# Mutations in a minibinder designed against ketosteroid isomerase

Target, ketosteroid isomerase from Solitalea: MSTASNKEIVNKVNALFAEGDTQTFLDYCSDNVKWGMVGSLALEGKEAIRKEMKSDEYPEPPHIVPNHVIADGDMVMSDGTLSMKKKDGTITNMAYCDVYQFADGKIVELTTYMVTLK

Starting binder, 86 residues: SKLLQDFEAAMRAFQRNGGEDVSEKEIKKIEKASKKAFKELRKKYKDKKLDKYMDEFEKNLGNPDPLVYYFFAIMQFVRKKEREAQ

Backbone model:
């Protein structure tokens, strides 16, 4: 798959996360996709990811502001900032870096580095 | 636009300082830049949801977590609209 095609998928995925469209994001993923949130948790398979994205703790989609999207071959990196609001109204602001690994136009692994902003 | 770019720059400078050491000078810079950018955004989009985000931003000028939250909501809205216009 072309680097340009993979980059456009990640641009679309950033919009899907902001919209809370879990199913369309998963349609871009392989059946055995892995999502590792470094230092936190590791998810394997679409059902684990779907369950995590449905979490009652965060009932609203995040506000995501992407900064860069850089692609080379089957890898795409996306950094930016996001804000999440918990059910109790608590706000968490974060900076992220997502590393996507592609195979045959599908996301096979997503690695997320995240830091909390003050 | 230039006004939106100035607003973004002011908020990025605010975030670089960690948010807790917000001086009155930094708050005034943010307030000035947001007033200019928000006037433009209200006229351009005329959208009740965006207006609510801007109102909440202005209410929270001394309150870093919600201030940044509404900043991100505003920027997300604007970037979505810019993509849709292409």
């Amino acid at each position: 798959m072309s680097t340009a095609s993979n980059k456009e998928i990640v641009n679309k995925v950033n919009a899907l996360f902001a919209e809370g469209d879990t199913q369309t994001f998963l349609d871009y993923c392989s059946d055995n996709v892995k999502w590792g949130m470094v230092g936190s948790l590791a998810l394997e398979g679409k059902e684990a990811i779907r369950k995590e994205m449905k979490s009652d703790e965060y009932p609203e989609p995040p506000h995501i502001v992407p900064n860069h999207v850089i692609a080379d071959g089957d890898m795409v990196m996306s950094d930016g900032t996001l804000s999440m609001k918990k059910k109790d109204g608590t706000i968490t602001n974060m900076a992220y870096c997502d590393v996507y690994q592609f195979a045959d136009g599908k996301i096979v692994e997503l690695t997320t580095y995240m830091v909390t902003l003050k | 636009s230039k006004l939106l770019q100035d607003f973004e720059a002011a908020m990025r400078a605010f975030q670089r300082n960690g948010g807790e050491d917000v001086s009155e000078k930094e708050i005034k810079k943010i307030e000035k830049a947001s007033k200019k950018a928000f006037k433009e955004l209200r006229k351009k989009y005329k959208d009740k949801k965006l207006d609510k985000y801007m109102d909440e931003f202005e209410k929270n000028l001394g309150n870093p977590d919600p201030l940044v939250y509404y900043f991100f909501a505003i920027m997300q809205f604007v970037r979505k609209k810019e993509r849709e216009a292409q």

The target site centered on strand residues H63 to N67, T81 to K85, I91 and N93, bordered by helix residues A15, A18 and E19 and loop residues E60, P62, L117 and K118. The starting binder, which served as the first working design, met this surface mainly through helix 4. All structures and binding outcomes described here were computed, not measured.

## 1. Positions 69, 72 and 76

The first mutant combined Y to M at position 69, F to H at 72 and Q to Y at 76, and was a poorer predicted binder. Binder Y69 and Q76 had both hydrogen-bonded to target H63, while binder F72 lay against target V65, T81, L82 and S83. The mutant could not be placed reliably, and no single mutation could be blamed.

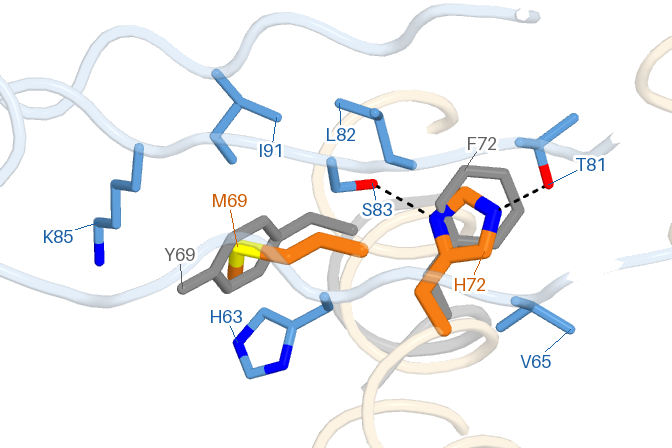
Y to M at 69 and F to H at 72 near target H63, V65 and S83, with old side chains gray, new ones orange and target residues blue. In every panel, a dashed line is a polar contact in that particular model; the text goes by what most predictions agree on, which may be fewer bonds.

## 2. Position 69

Y to W at position 69 gave a predicted loss. The tyrosine had hydrogen-bonded to target H63 and nestled among H63, S83, K85 and I91, whereas tryptophan yielded no dependable binding mode. Its larger ring and lack of a hydroxyl may both have suited this spot poorly.

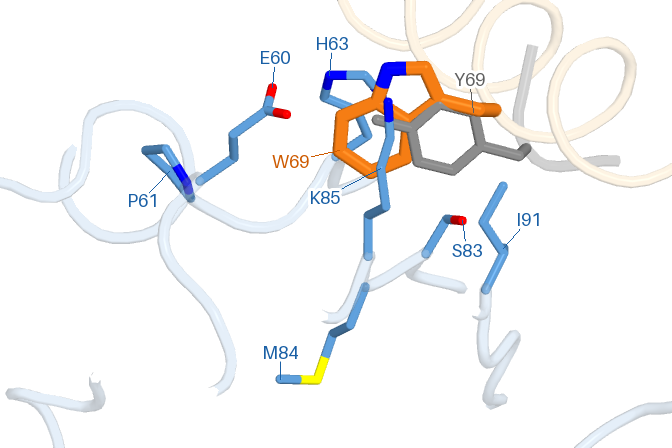
Y to W at 69 near target H63, S83, K85 and I91.

## 3. Position 72

F to N at position 72 was computed to be favorable and entered the working design. Asparagine gave up the ring's packing against target T81, L82 and S83, but stayed against V65 and formed a hydrogen bond to S83. A compact amide plausibly suited this hydroxyl-bearing patch better than a nonpolar ring.

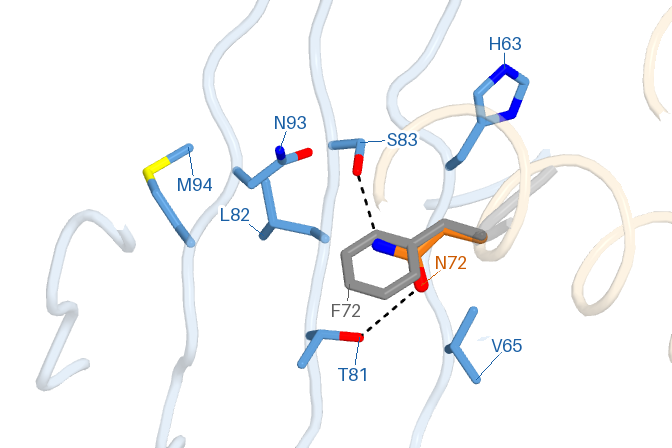
F to N at 72 near target V65, T81 and S83.

## 4. Positions 65 and 76

D to E at position 65 with Q to N at 76 produced a predicted gain, and both were kept. Binder E65 preserved the packing on target I91 and the backbone hydrogen bond to N93. Binder N76 still rested on target H63, but exchanged hydrogen bonds with H63 and the P62 backbone for one to the I64 backbone. Binder K49 also gained a salt bridge to target E60, and binder R83 reached target A15. The two mutations' contributions were not separated here.

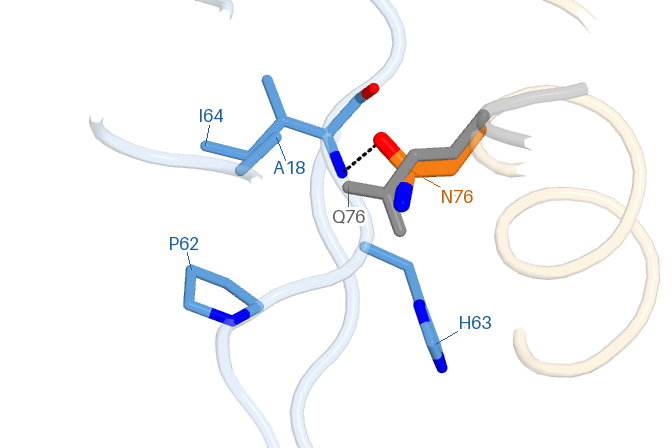
Q to N at 76 near target P62, H63 and I64.

## 5. Positions 8, 65 and 69

E to R at positions 8 and 65, with Y to L at 69, caused a large predicted loss. No reliable complex emerged. Binder E8 had only grazed target V65, but binder E65 and Y69 both packed on target I91. Losing the tyrosine's hydrogen bond or reversing two charges could have been responsible.

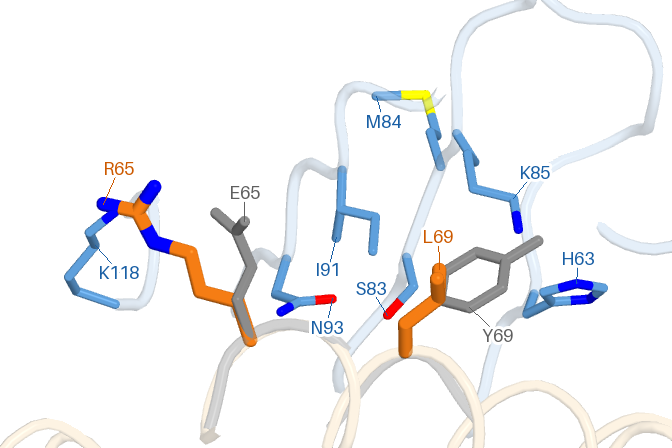
Y to L at 69 and E to R at 65, overlaid on the earlier pose, near target H63, I91 and N93.

## 6. Position 72

The calculation disfavored N to T at position 72. In the working design, the asparagine hydrogen-bonded to both target T81 and S83. Threonine kept only the S83 bond and shifted its packing from target V65 to H63, L82 and S83, suggesting that it was too short to bridge the pair. Binder K49 also lost its salt bridge.

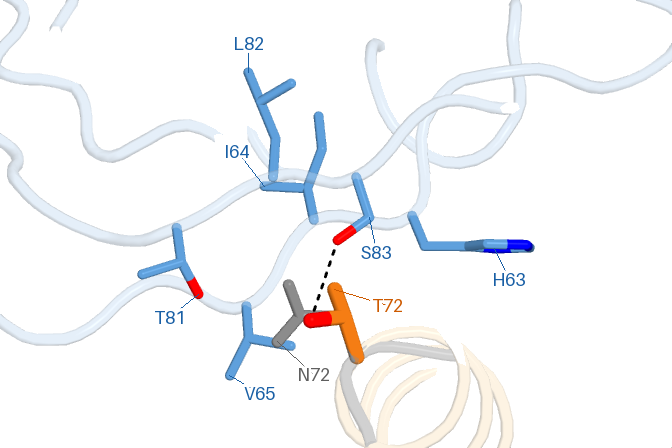
N to T at 72 near target V65, T81 and S83.

## 7. Position 74

I to T at position 74, in helix 4, made a better predicted binder and was retained. Neither residue touched the target consistently, and the salt bridge from binder K49 to target E60 disappeared. The contacts did not explain the gain.

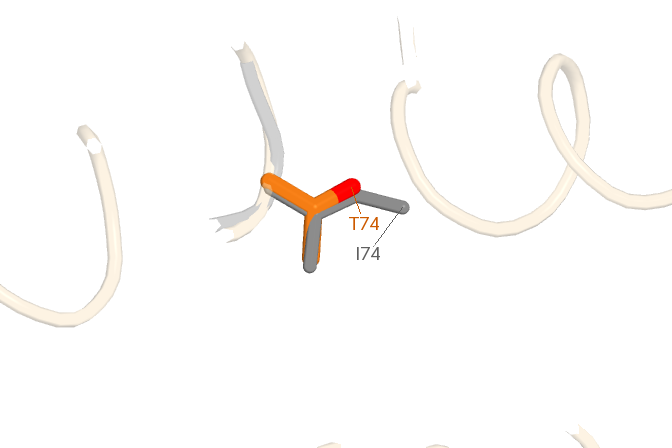
I to T at 74, with no target residue close enough to draw.

## 8. Positions 66, 69 and 73

P to A at position 66, Y to N at 69 and A to G at 73 were together strongly disfavored by the calculation. The mutant had no trustworthy placement. Binder P66 had only brushed target I91, but binder Y69 and A73 both packed on target H63. Smaller residues probably left that histidine less covered, and glycine may have loosened the helix.

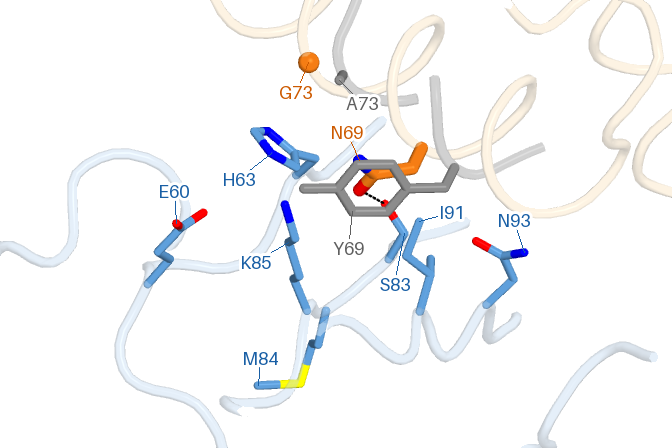
Y to N at 69 and A to G at 73 near target H63, S83 and K85.

## 9. Positions 66 and 75

A predicted loss followed P to I at position 66 with M to L at 75. Binder I66 remained marginal to target I91, and binder L75 lay against target V65 as methionine had. Binder R79 no longer packed on target P66, hinting at a small rearrangement, but the cause was unclear.

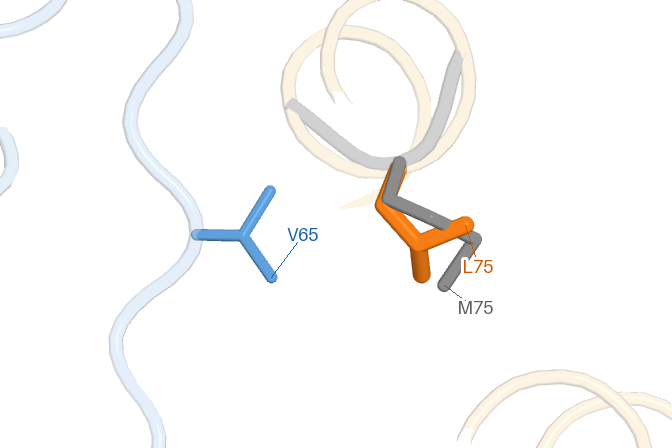
M to L at 75 beside target V65.

## 10. Positions 15, 68 and 71

Q to I at position 15, V to I at 68 and F to Y at 71 were favored by the calculation, and all were carried forward. In helix 1, binder Q15 had scarcely reached target T81, whereas isoleucine packed against T81 and L117. Binder I68 maintained contact with target N93, binder Y71 newly skimmed target V65 and T81, and binder N72 added packing on target S83. Broader nonpolar contact may have helped, although no mutation was tested alone.

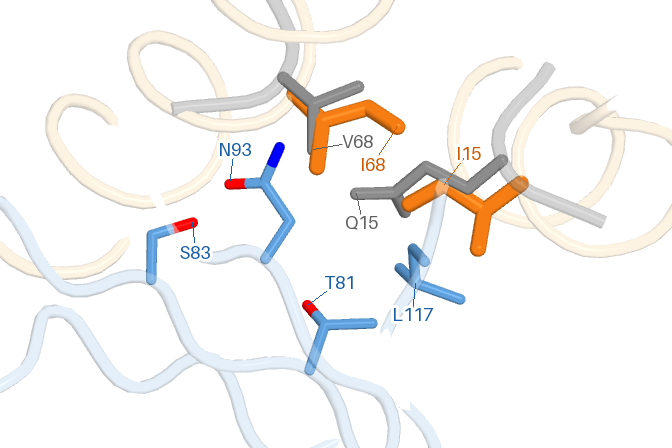
V to I at 68 and Q to I at 15 near target T81, N93 and L117.

## 11. Positions 12, 53 and 79

The mutant with R to Q at position 12, Y to G at 53 and R to K at 79 was a poorer predicted binder. Binder Q12 lacked arginine's hydrogen bond to target N67, and binder K79 packed on target V65 and P66 without the former bond to the P66 backbone. Binder G53, in helix 3, gave up faint contacts with target E60 and H63, and binder Y70 lost its hydrogen bond to target K85. These missing bonds plausibly contributed.

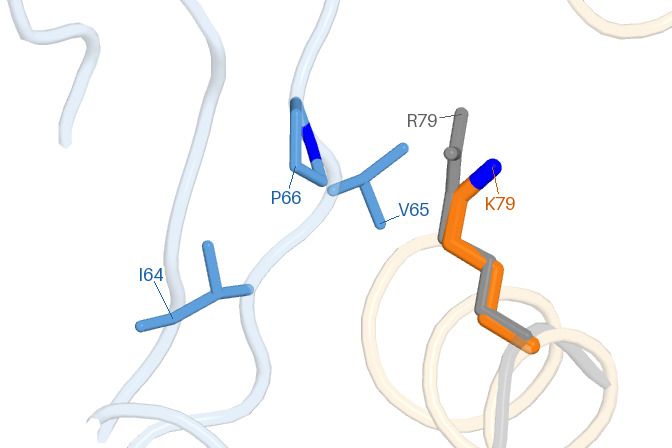
R to K at 79 near target V65 and P66.

## 12. Position 20

E to D at position 20 left predicted binding about the same and was not adopted. This loop glutamate, salt-bridged to target K118 in the starting design, no longer made a steady contact. Aspartate kept the charge and only brushed that lysine.

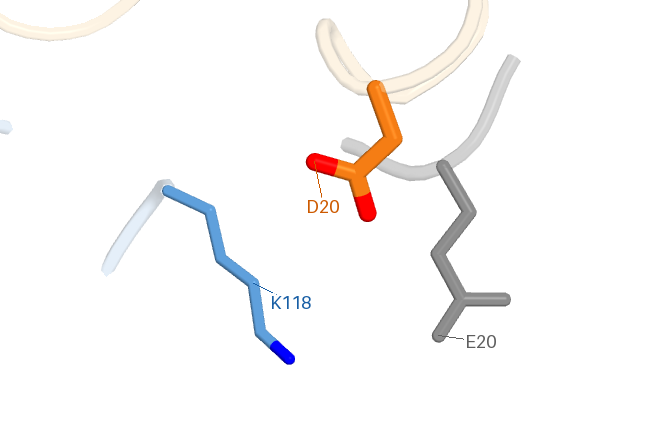
E to D at 20 near target K118.

## 13. Positions 69, 72 and 79

Y to G at position 69, with N to M at 72 and R to M at 79, was computed to be highly unfavorable. No credible binding mode remained. The mutations removed the side chains that hydrogen-bonded to target H63, T81, S83 and the P66 backbone, probably stripping helix 4 of several anchors at once.

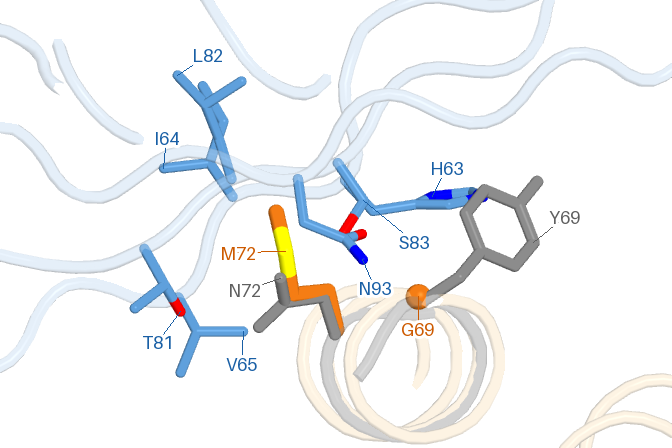
N to M at 72 and Y to G at 69, overlaid on the earlier pose, near target H63, T81 and S83.

## 14. Positions 12 and 83

R to H at position 12 with R to G at 83 resulted in a predicted loss. Binder H12 kept the hydrogen bond to target N67 but not the packing. Binder G83 lost both the contact with target A15 and a salt bridge to target E19. New contacts from binder K80 to target A18 apparently did not compensate.

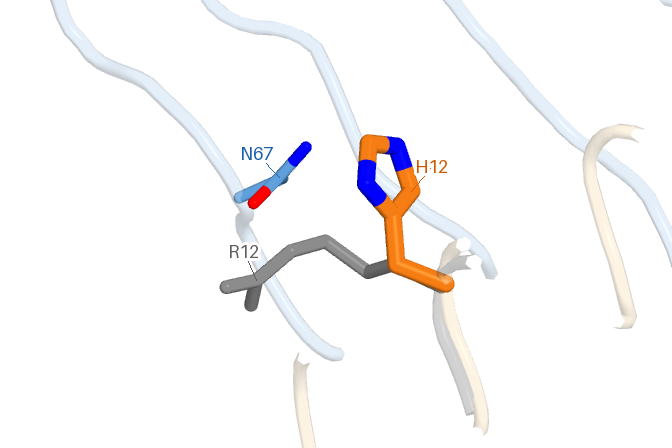
R to H at 12 beside target N67.

## 15. Positions 72 and 76

N to Q at both positions 72 and 76 made a much poorer predicted binder. Binder Q72 still hydrogen-bonded to target T81 but lost the S83 bond and L82 packing. Binder Q76 left the target I64 backbone and bonded to H63 and the P62 backbone instead. The amide chemistry was unchanged, so the extra length likely misplaced these groups.

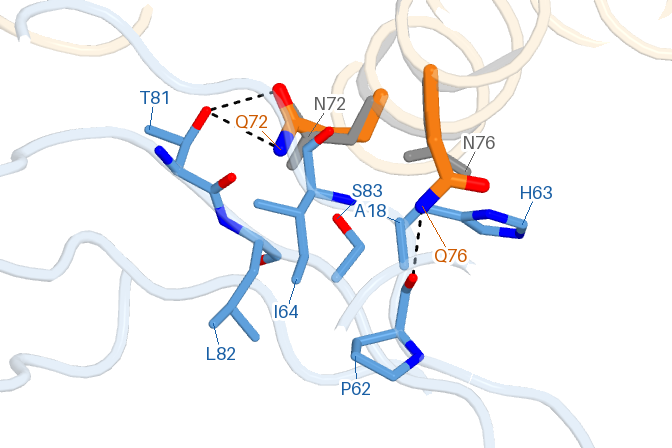
N to Q at 72 and 76 near target H63, I64, T81 and S83.

## 16. Position 25

K to A at position 25 was computed to be roughly neutral and was not kept. This helix 2 position made no lasting target contact with either side chain.

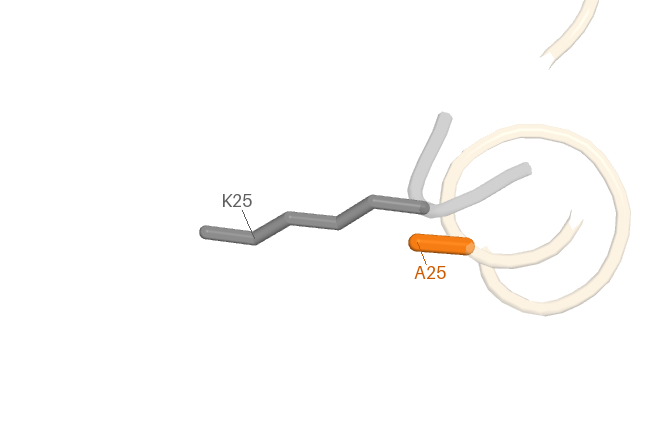
K to A at 25, with no target residue within drawing distance.

## 17. Positions 20 and 66

E to D at position 20 with P to E at 66 brought no clear predicted change, so the working design stood. Neither acid at 20 engaged the target steadily, and binder E66, like the proline, only grazed target I91.

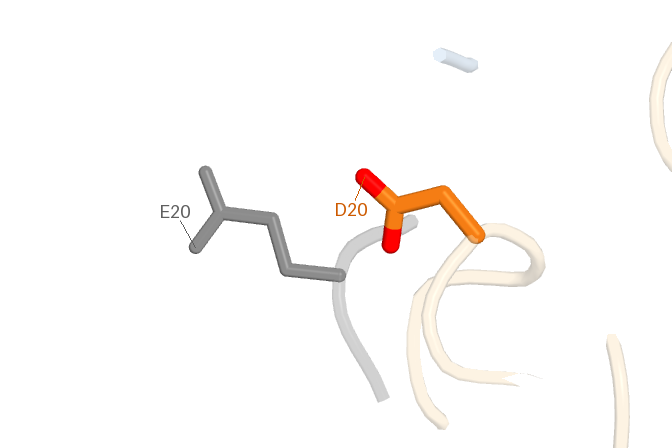
E to D at 20, with the old binder overlaid on the new pose and no target residue nearby.

## 18. Position 17

The calculation was largely indifferent to N to G at position 17, which was left out. Neither residue at this helix 1 position held a contact with the target.

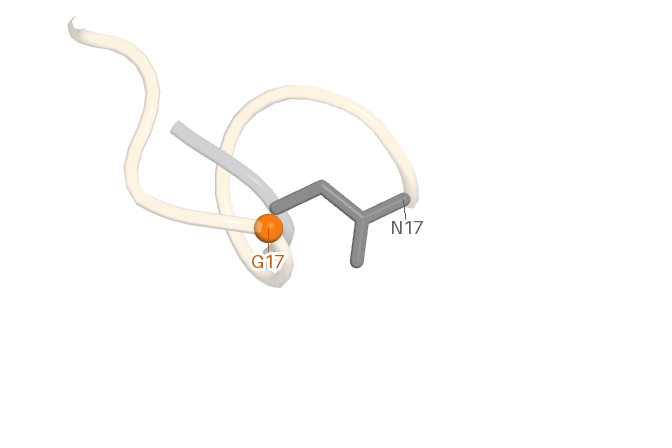
N to G at 17, with no target residue in range.

## 19. Position 76

N to Q at position 76 alone was computed to be unfavorable. Glutamine kept the hydrogen bond to the target I64 backbone and added one to H63, while its packing shifted from I64 to A18. However, binder R12 lost its bond to target N67, and binder N72 moved its packing from target S83 to H63. The longer side chain may have disturbed the wider fit despite its extra bond.

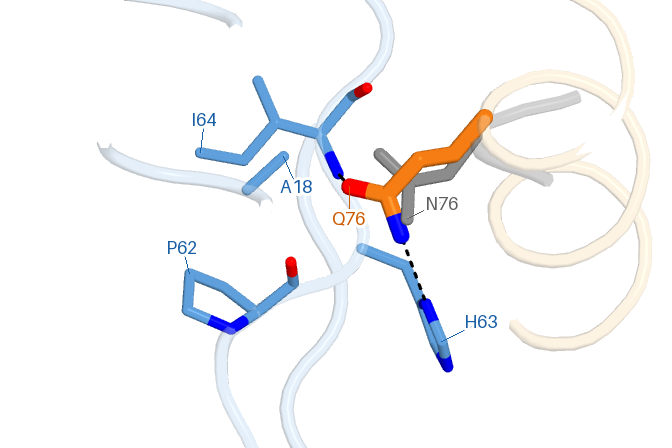
N to Q at 76 near target A18, H63 and I64.

## What the predictions favored

Mutant 10 was the best design overall, with a confidently modelled interface and far better predicted binding than the start. It carried I15, E65, I68, Y71, N72, T74 and N76.

Final sequence: SKLLQDFEAAMRAFIRNGGEDVSEKEIKKIEKASKKAFKELRKKYKDKKLDKYMDEFEKNLGNPEPLIYYYNATMNFVRKKEREAQ

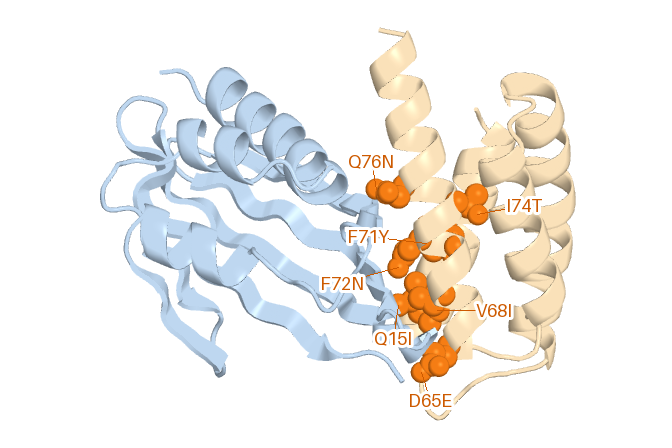
The final complex, with the target pale blue, the binder pale orange and side chains differing from the start as orange spheres.

The predictions favored a helix laid across the target's strands, anchored by tyrosine at binder position 69 against target H63. Every mutant lacking that tyrosine lost its reliable pose, although only tryptophan was tested alone. Asparagine was preferred at binder position 72, bridging target T81 and S83, and at 76, reaching the target I64 backbone.

Around this core, the favored design placed nonpolar I15, I68, A73 and M75 against target L117, N93, H63 and V65, respectively, with binder E65 beside target I91. Arginines at binder positions 12, 79 and 83 reached target N67, the P66 backbone and E19. Support for these surrounding choices came from combined mutations, while binder positions 17, 20 and 25 tolerated the changes tried.

The calculations argued against replacing binder Y69, lengthening N76, putting a nonpolar ring or a shorter side chain at 72, and probably removing the flanking arginines.